# Mutating a nanobody against a Noviherbaspirillum hemerythrin-like protein

A loop aspartate stands out in this site, placing a negative charge just past a helical stretch of glutamines, alanines and isoleucine. It belongs to the target, a hemerythrin-like metal-binding domain protein from Noviherbaspirillum.

Target sequence: MCITLTPDSTTLGIAFMDDAHDALHRKLDQFSALSDDAFASAFEELIENVRAHFAEEEQAMQAIDFAGTSCHRGQHVQALSALHHALQRIREGAIAEGREVIGLFSQWLNFHIGSMDAMLALVMRDVQAEKASCVAA

Starting nanobody: EVQLVESGGGLVQPGGSLRLSCVGSGRTDSIYSMGWYRQAPGQEPEFLARIRVSGRTTYADSVKGRFTISRDLAKSTVYLQMDYLKPEDTAVYYCNAFDTDNYKVAWGQGTQVTVSS

Co-folded model of the target and the binder:
């Protein structure tokens, strides 16, 4: 039995987002098997992967003048800030706190995908219909 | 996919003007919008202007009234006319394009603009 919700409950139909979300979930799942020695390095890699994915979303949001950009970016900033704080704690030796943050971030990510990213995906699909209307004229 | 090449940068005196060009190639029929950004050393990238397939334009408040985005659809080219340039406008200027084939942004390599006496 799957312990987490299936990916299809968070599948958006936008390939770059779905692929990135799948990769993030797989990376998050790997943390439970990591030794304490490997944890800080893996966590830093996670932060970079998250930052890069958020940057791709924000570029798309801006390119289409997405009305929800401010709120969506706000969640990205808050999440990255929390991850950076956790990394600092991990490097000070608080590995158990880092493991807890992985779980919290995984839950947050599922919520973020089903709310903020879902709205972005809907608008992105509407953009294609608008383009077709203008080209046909 | 779409490839973009910026040109028209250079050295200009304060108060002067430049016109940047961004030429698209490849799958240009998939482009929904094209835009201009700039980045000065040690600073975050700043949005400047965008033009959508409908012709609608959007400008950052910081450049409104001084910069004008326009396009030539036949050449798959977008322009940024920059007037009343200030030393603070010194940066690398990038164009980008959003396409509906993959819903991602493609970037050019950038062109340097330096405003100095």
């Amino acid at each position: 039995m799957c312990i987490t919700l299936t990916p299809d409950s968070t599948t958006l139909g936008i390939a770059f987002m779905d692929d990135a979300h799948d990769a993030l979930h797989r990376k998050l799942d790997q943390f439970s098997a990591l030794s304490d020695d490997a944890f800080a390095s893996a966590f830093e890699e996670l932060i970079e992967n998250v930052r890069a994915h958020f940057a791709e979303e924000e570029q798309a949001m801006q390119a289409i003048d997405f009305a929800g950009t401010s709120c969506h970016r706000g969640q990205h900033v808050q999440a990255l800030s929390a991850l950076h704080h956790a990394l600092q704690r991990i490097r000070e030796g608080a590995i158990a706190e880092g493991r807890e943050v992985i779980g919290l971030f995984s839950q947050w990510l599922n919520f973020h995908i089903g709310s903020m990213d879902a709205m972005l995906a809907l608008v992105m699909r509407d953009v294609q219909a608008e383009k077709a209307s203008c080209v046909a004229a | 996919e779409v490839q973009l090449v910026e040109s028209g940068g250079g050295l200009v005196q304060p108060g002067g003007s430049l016109r940047l060009s961004c030429v698209g190639s490849g799958r240009t029929d998939s482009i929904y919008s094209m835009g201009w950004y700039r980045q000065a050393p040690g600073q975050e990238p700043e949005f400047l202007a965008r033009i959508r397939v409908s012709g609608r334009t959007t400008y950052a408040d910081s450049v409104k009234g001084r910069f004008t985005i326009s396009r030539d659809l036949a050449k798959s080219t977008v322009y940024l006319q920059m007037d009343y340039l200030k030393p603070e406008d010194t940066a690398v200027y990038y164009c980008n394009a959003f396409d509906t084939d993959n819903y991602k942004v493609a970037w050019g390599q950038g062109t340097q603009v330096t405003v100095s006496s």

All structures, and every verdict on whether a mutation helps, harms or leaves binding alone, are computed rather than measured. Numbering is sequential along each chain and follows no antibody scheme. Mutations are always in the binder, and each candidate is built on the running best and compared with it, beginning with the starting nanobody.

## Candidate 1: p.Ser33Trp/p.Arg50Phe

This pair is predicted to diminish binding sharply. Beforehand, CDR1 Ser33 hydrogen-bonds to the backbone of target Ala63, while CDR2 Arg50 bonds to the backbone of target Gln62 and forms a salt bridge with target Asp65. The candidate cannot be placed reliably, but its aromatic rings may sacrifice these polar links and crowd the helix.

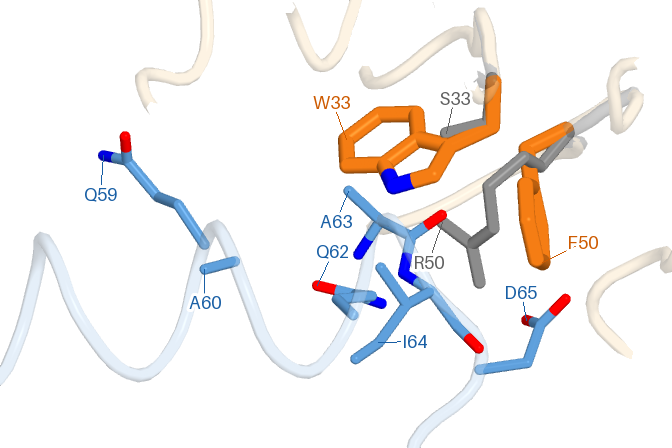
Binder p.Ser33Trp/p.Arg50Phe is laid onto the earlier pose, with old side chains gray, new ones orange, and target Gln59, Ala60, Gln62, Ala63, Ile64 and Asp65 blue. Dashes in these pictures mark polar contacts in a single prediction; the text counts only contacts that most of the models share.

## Candidate 2: p.Ser30Asp/p.Val105Thr

Predicted binding diminishes greatly, and no dependable complex emerges. In the running best, CDR1 Ser30 only grazes target Lys131, and CDR3 Val105 rests against target Gln59. An acid near lysine and a threonine of valine's size both look tolerable, so the contacts do not explain the loss.

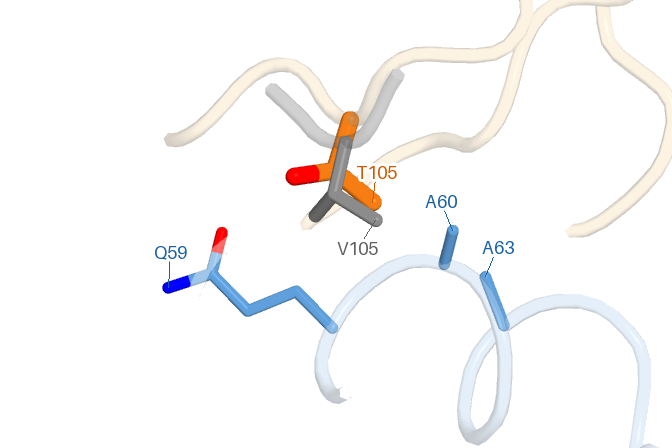
Binder p.Val105Thr appears beside target Gln59, Ala60 and Ala63.

## Candidate 3: p.Tyr32Thr/p.Arg52His

These mutations are predicted to diminish binding severely. CDR1 Tyr32 lies against target Ile64, Val127, Glu130 and Lys131 and hydrogen-bonds to that glutamate, whereas CDR2 Arg52 merely brushes the target. The new arrangement is uncertain, but threonine probably cannot cover the ring's broad footprint.

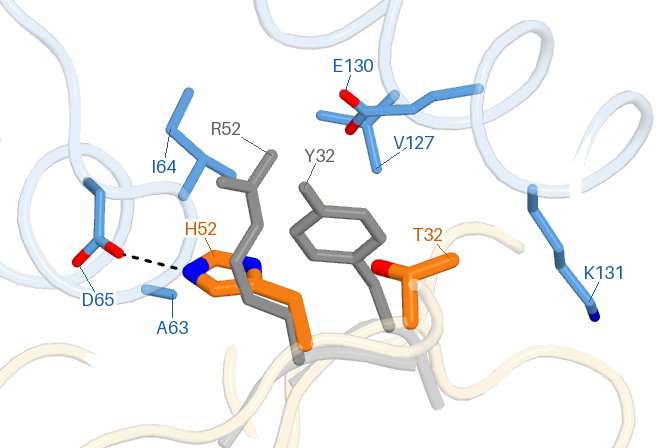
Binder p.Tyr32Thr/p.Arg52His is shown with target Ile64, Asp65, Val127, Glu130 and Lys131.

## Candidate 4: p.Thr58Ser/p.Phe98Leu

Shrinking both side chains is predicted to diminish binding heavily, leaving no trustworthy pose. Serine could in principle keep the hydrogen bond from CDR2 Thr58 to target Asp65. Suspicion therefore leans toward CDR3 Phe98, whose ring covers target Ala60, Ala63 and Ile64, a nonpolar patch that leucine may fill poorly.

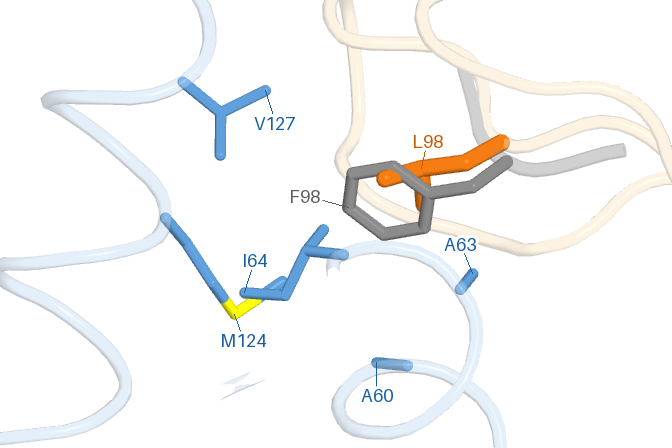
Binder p.Phe98Leu is drawn among target Ala60, Ala63, Ile64, Met124 and Val127.

## Candidate 5: p.Thr58Glu/p.Thr100Gly

Binding is predicted to diminish steeply, and the new contacts cannot be assigned. Glutamate at binder position 58 would replace a hydrogen bond to target Asp65 with a like charge. Glycine removes the CDR3 side chain that leans on target Gln128 and Lys131. Either could be costly.

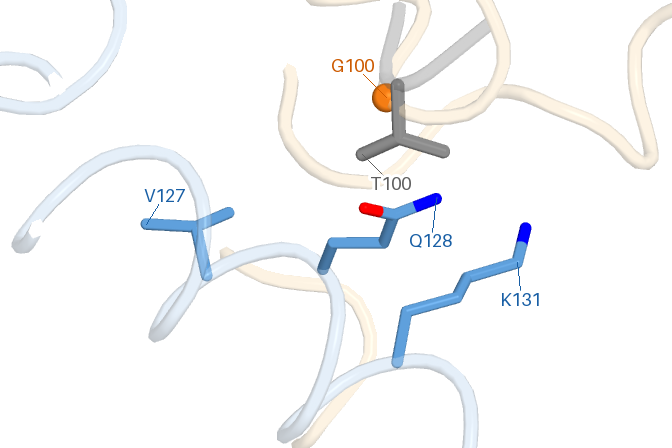
Binder p.Thr100Gly is shown near target Val127, Gln128 and Lys131.

## Candidate 6: p.Arg50Tyr/p.Asn102Asp

This pair is predicted to boost binding greatly, and both mutations enter the running best. Binder Tyr50 still sits against target Gln62 and Ala63 but gives up arginine's backbone hydrogen bond and salt bridge. Framework Tyr37 also loses its bond to target Gln62.

In exchange, binder Arg52 now hydrogen-bonds to the backbone of target Gln62 and Ala63, and binder Arg56 settles against target Asp65. Arginine suits a helix end, where backbone carbonyls are often exposed. CDR3 Asp102 only skims target Ile14 and Phe16, so the CDR2 rearrangement is a plausible explanation, although neither mutation is tested alone.

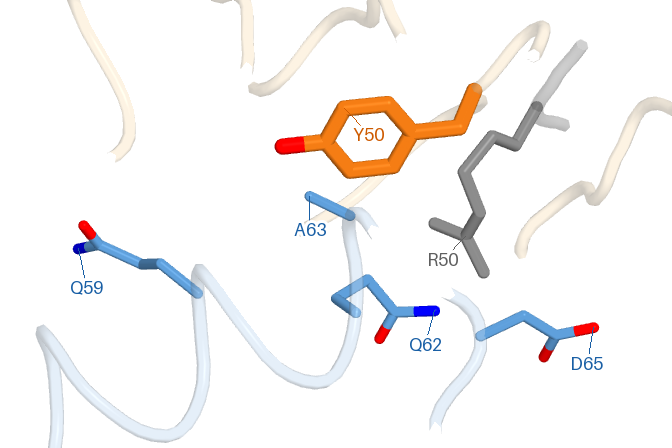
Binder p.Arg50Tyr appears with target Gln59, Gln62, Ala63 and Asp65.

## Candidate 7: p.Tyr50Leu/p.Arg52Gly

Together these are predicted to diminish binding drastically, with no credible placement. Glycine has no side chain to reproduce binder Arg52's bonds to the target backbone, and leucine may cover target Gln62 and Ala63 less well than tyrosine.

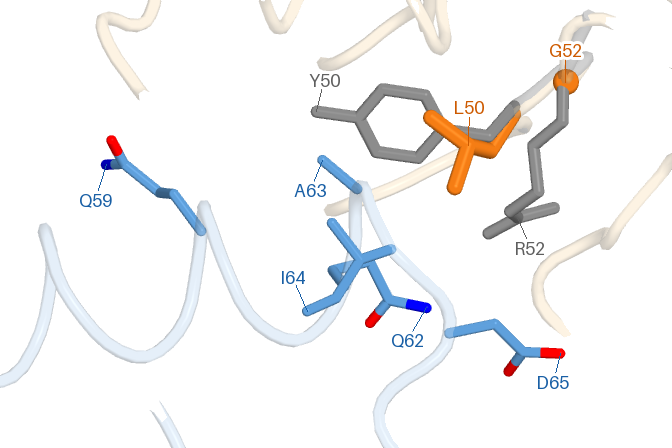
Binder p.Tyr50Leu/p.Arg52Gly is overlaid on the earlier pose beside target Gln62, Ala63, Ile64 and Asp65.

## Candidate 8: p.Tyr50His/p.Arg56Phe

Predicted binding stays about level, so the running best stands. Binder Phe56 loses arginine's salt bridge to target Asp65, but binder Arg52 leaves the target backbone to form one instead. Binder His50 hydrogen-bonds to the target's Gln62 backbone and Asp65, and binder Thr58 also bonds to that aspartate. Neighboring polar groups appear able to trade jobs.

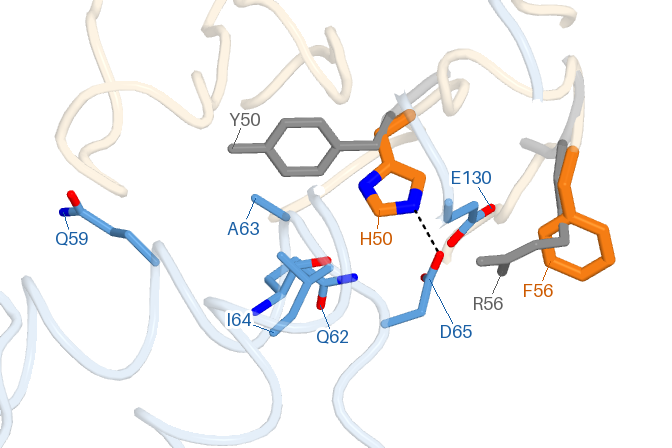
Binder p.Tyr50His/p.Arg56Phe is drawn with target Gln62, Ala63, Asp65 and Glu130.

## Candidate 9: p.Tyr32Ile/p.Arg56Lys

The combination is predicted to diminish binding strongly, and its pose is unresolved. Isoleucine is nonpolar and cannot make binder Tyr32's hydrogen bond to target Glu130. Lysine keeps binder Arg56's charge but may meet target Asp65 less effectively.

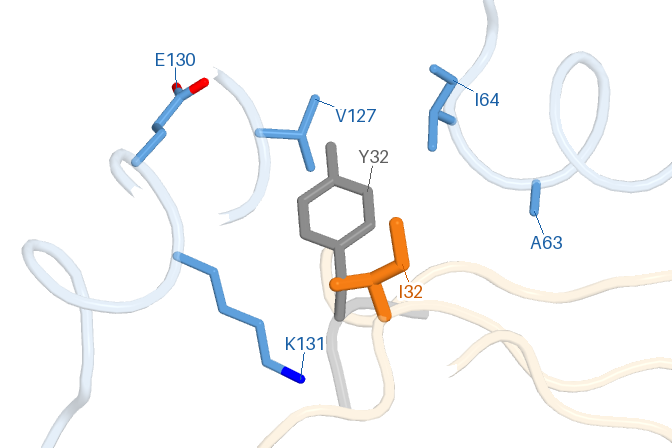
Binder p.Tyr32Ile is shown among target Ala63, Ile64, Val127, Glu130 and Lys131.

## Candidate 10: p.Ile31Met/p.Tyr103Ser

Computed binding diminishes by a wide margin, without a reliable complex to inspect. CDR1 Ile31 hardly reaches target Lys131, while CDR3 Tyr103 spreads over target Ile14, Met124 and Arg125. Losing that ring seems the likelier cause.

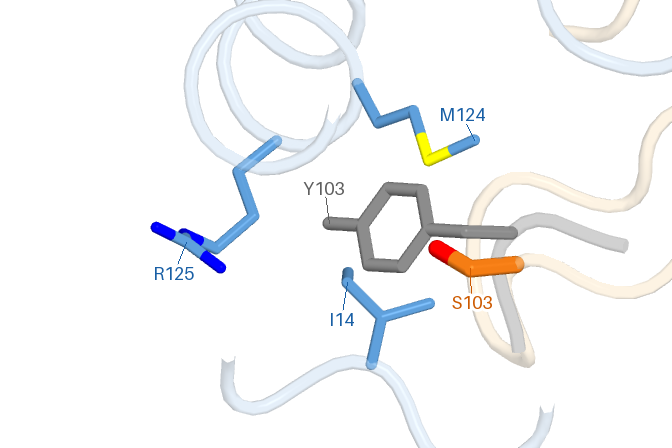
Binder p.Tyr103Ser is laid onto the earlier pose near target Ile14, Met124 and Arg125.

## Candidate 11: p.Tyr50Arg/p.Lys104Glu

These changes are predicted to diminish binding sharply, and the nanobody shifts position. CDR3 Lys104 lies on target Phe16 and pairs with target Glu56; its replacement holds no stable contact, plausibly through charge repulsion. Binder Arg50 regains the backbone of target Gln62, but binder Arg52 loses its backbone bonds and binder Arg56 its packing against target Asp65. Both mutations may contribute.

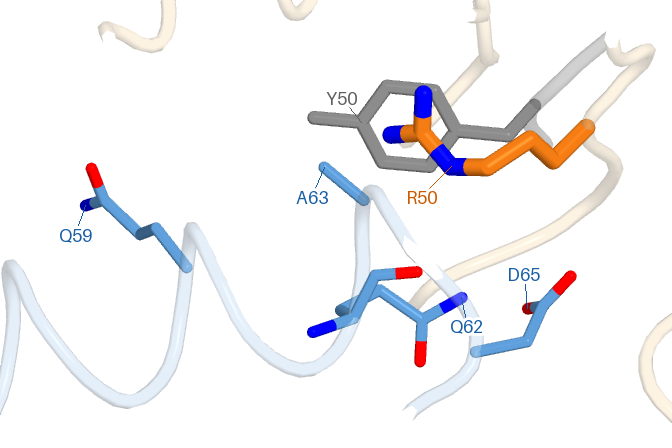
Binder p.Tyr50Arg appears beside target Gln59, Gln62, Ala63 and Asp65.

## Candidate 12: p.Ser30Pro/p.Tyr103Ala

Binding is expected to diminish greatly, and no convincing arrangement is found. Alanine, like serine, is probably too small to replace binder Tyr103 against target Ile14, Met124 and Arg125. Binder Ser30 has little contact to lose, though proline could distort CDR1.

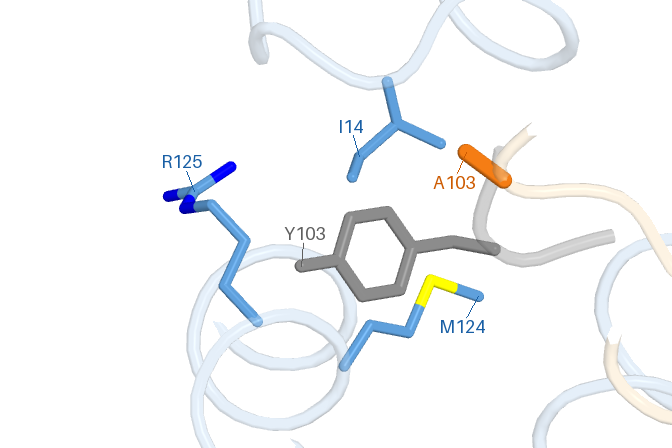
Binder p.Tyr103Ala is superimposed on the earlier pose with target Ile14, Met124 and Arg125.

## Candidate 13: p.Arg52Tyr/p.Arg56His

This pair is predicted to leave binding roughly unchanged and is not carried forward. Binder Tyr52 keeps the bond to the backbone of target Gln62 and lies along target Ala63, Ile64 and Asp65. Binder His56 offers that aspartate a hydrogen bond in place of a salt bridge, while binder Phe98 trades target Ala60 for Val127. Hydrogen bonding and packing can apparently substitute for the arginines' charge.

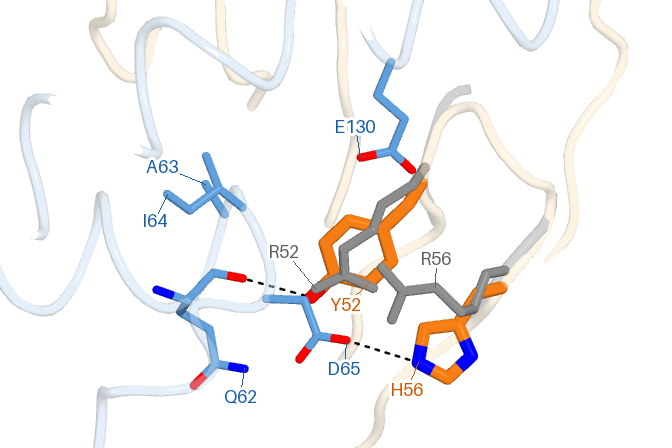
Binder p.Arg52Tyr/p.Arg56His is shown with target Gln62, Ala63, Ile64, Asp65 and Glu130.

## Candidate 14: p.Tyr32Met/p.Asp102Phe

Modelled binding diminishes severely, and the geometry is uncertain. Methionine lacks the ring and hydroxyl that binder Tyr32 presents to target Val127 and Glu130. This fits the other replacements of that tyrosine, although a bulky phenylalanine at peripheral binder position 102 could also disturb CDR3.

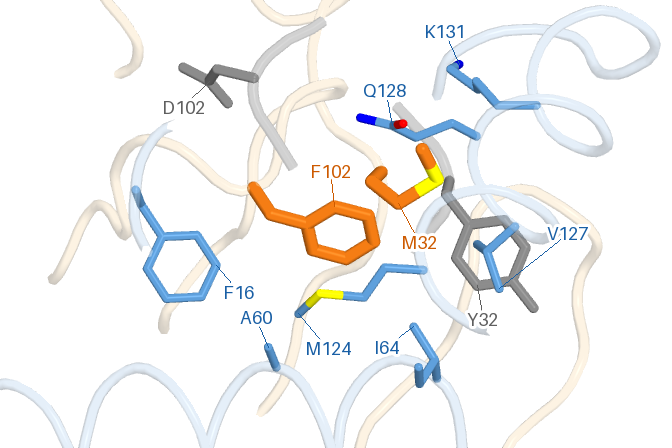
Binder p.Tyr32Met/p.Asp102Phe is drawn among target Phe16, Ile64, Met124, Val127 and Lys131.

## Candidate 15: p.Tyr50Arg/p.Arg56Lys

The two mutations are predicted to diminish binding heavily. Binder Arg50, Tyr37 and Thr58 recover their starting contacts around target Gln62 and Asp65. However, binder Arg52 releases the target backbone and binder Lys56 finds no lasting partner. As in candidate 11, arginine at position 50 may displace its neighbor from the helix end.

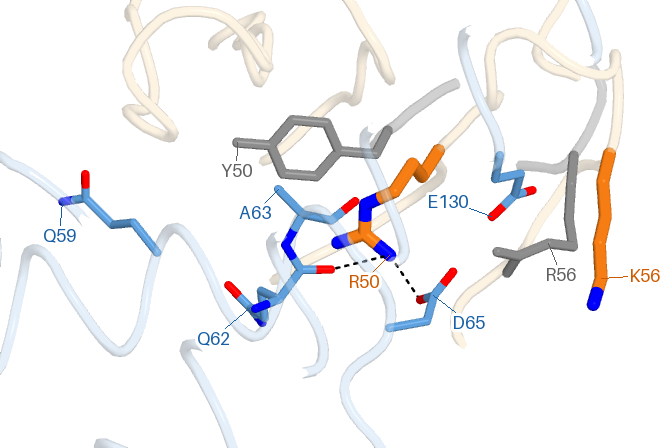
Binder p.Tyr50Arg/p.Arg56Lys appears with target Gln59, Gln62, Ala63, Asp65 and Glu130.

## Candidate 16: p.Ser33Gly/p.Val105Thr

This pair is predicted to boost binding, and both mutations join the running best. Binder Thr105 keeps valine's packing against target Gln59 and adds a hydrogen bond, a good match for a polar amide. Binder Gly33 gives up serine's bond to the backbone of target Ala63. Binder Tyr50 and Arg52 also lose packing against target Gln62 and Asp65, respectively.

The new bond, or extra room from glycine, may outweigh these losses. Candidate 2 also carries Thr105, which suggests that its poor result stems from Asp30 or the different background.

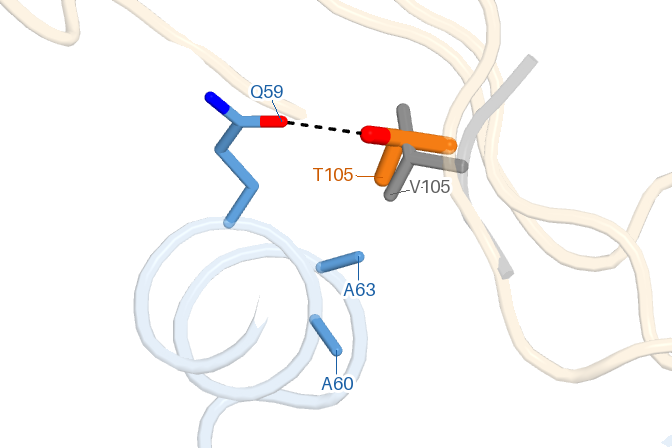
Binder p.Val105Thr is shown next to target Gln59, Ala60 and Ala63.

## Final design: p.Ser33Gly/p.Arg50Tyr/p.Asn102Asp/p.Val105Thr

Candidate 16 is the overall best and is predicted to bind far better than the start. Its modelled interface, which also includes a salt bridge from framework Glu44 to target Arg51, carries moderate confidence.

Final sequence: EVQLVESGGGLVQPGGSLRLSCVGSGRTDSIYGMGWYRQAPGQEPEFLAYIRVSGRTTYADSVKGRFTISRDLAKSTVYLQMDYLKPEDTAVYYCNAFDTDDYKTAWGQGTQVTVSS

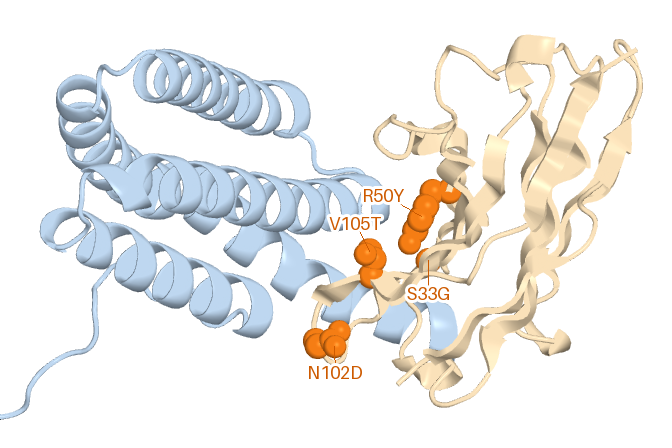
The whole final complex shows the target in pale blue and the binder in pale orange, with side chains that differ from the start as orange spheres.

## What this target wants from a binder

The predictions favor aromatic rings at binder positions 32, 98 and 103, covering the target's nonpolar surface around Ile14, Ala60, Ile64, Met124 and Val127. Tyr32 also supplies a hydroxyl for target Glu130. Every candidate that replaces one of these rings fares much worse, though always with a second mutation present.

Around target Gln62, Ala63 and Asp65, the predictions favor a cooperating set of CDR2 side chains that can pack and donate hydrogen bonds. Binder Tyr50, Arg52 and Arg56 serve, and substituting His50 with Phe56, or Tyr52 with His56, does about as well. Elsewhere, the favored binder combines Gly33 with Thr105, whose hydroxyl suits target Gln59, and keeps Lys104 opposite target Glu56.

On the evidence of these paired mutations, the predictions argue against shrinking the binder's aromatic anchors, returning arginine to position 50, stripping hydrogen-bond donors from the helix end without replacement, or placing acids opposite target Glu56 and Asp65.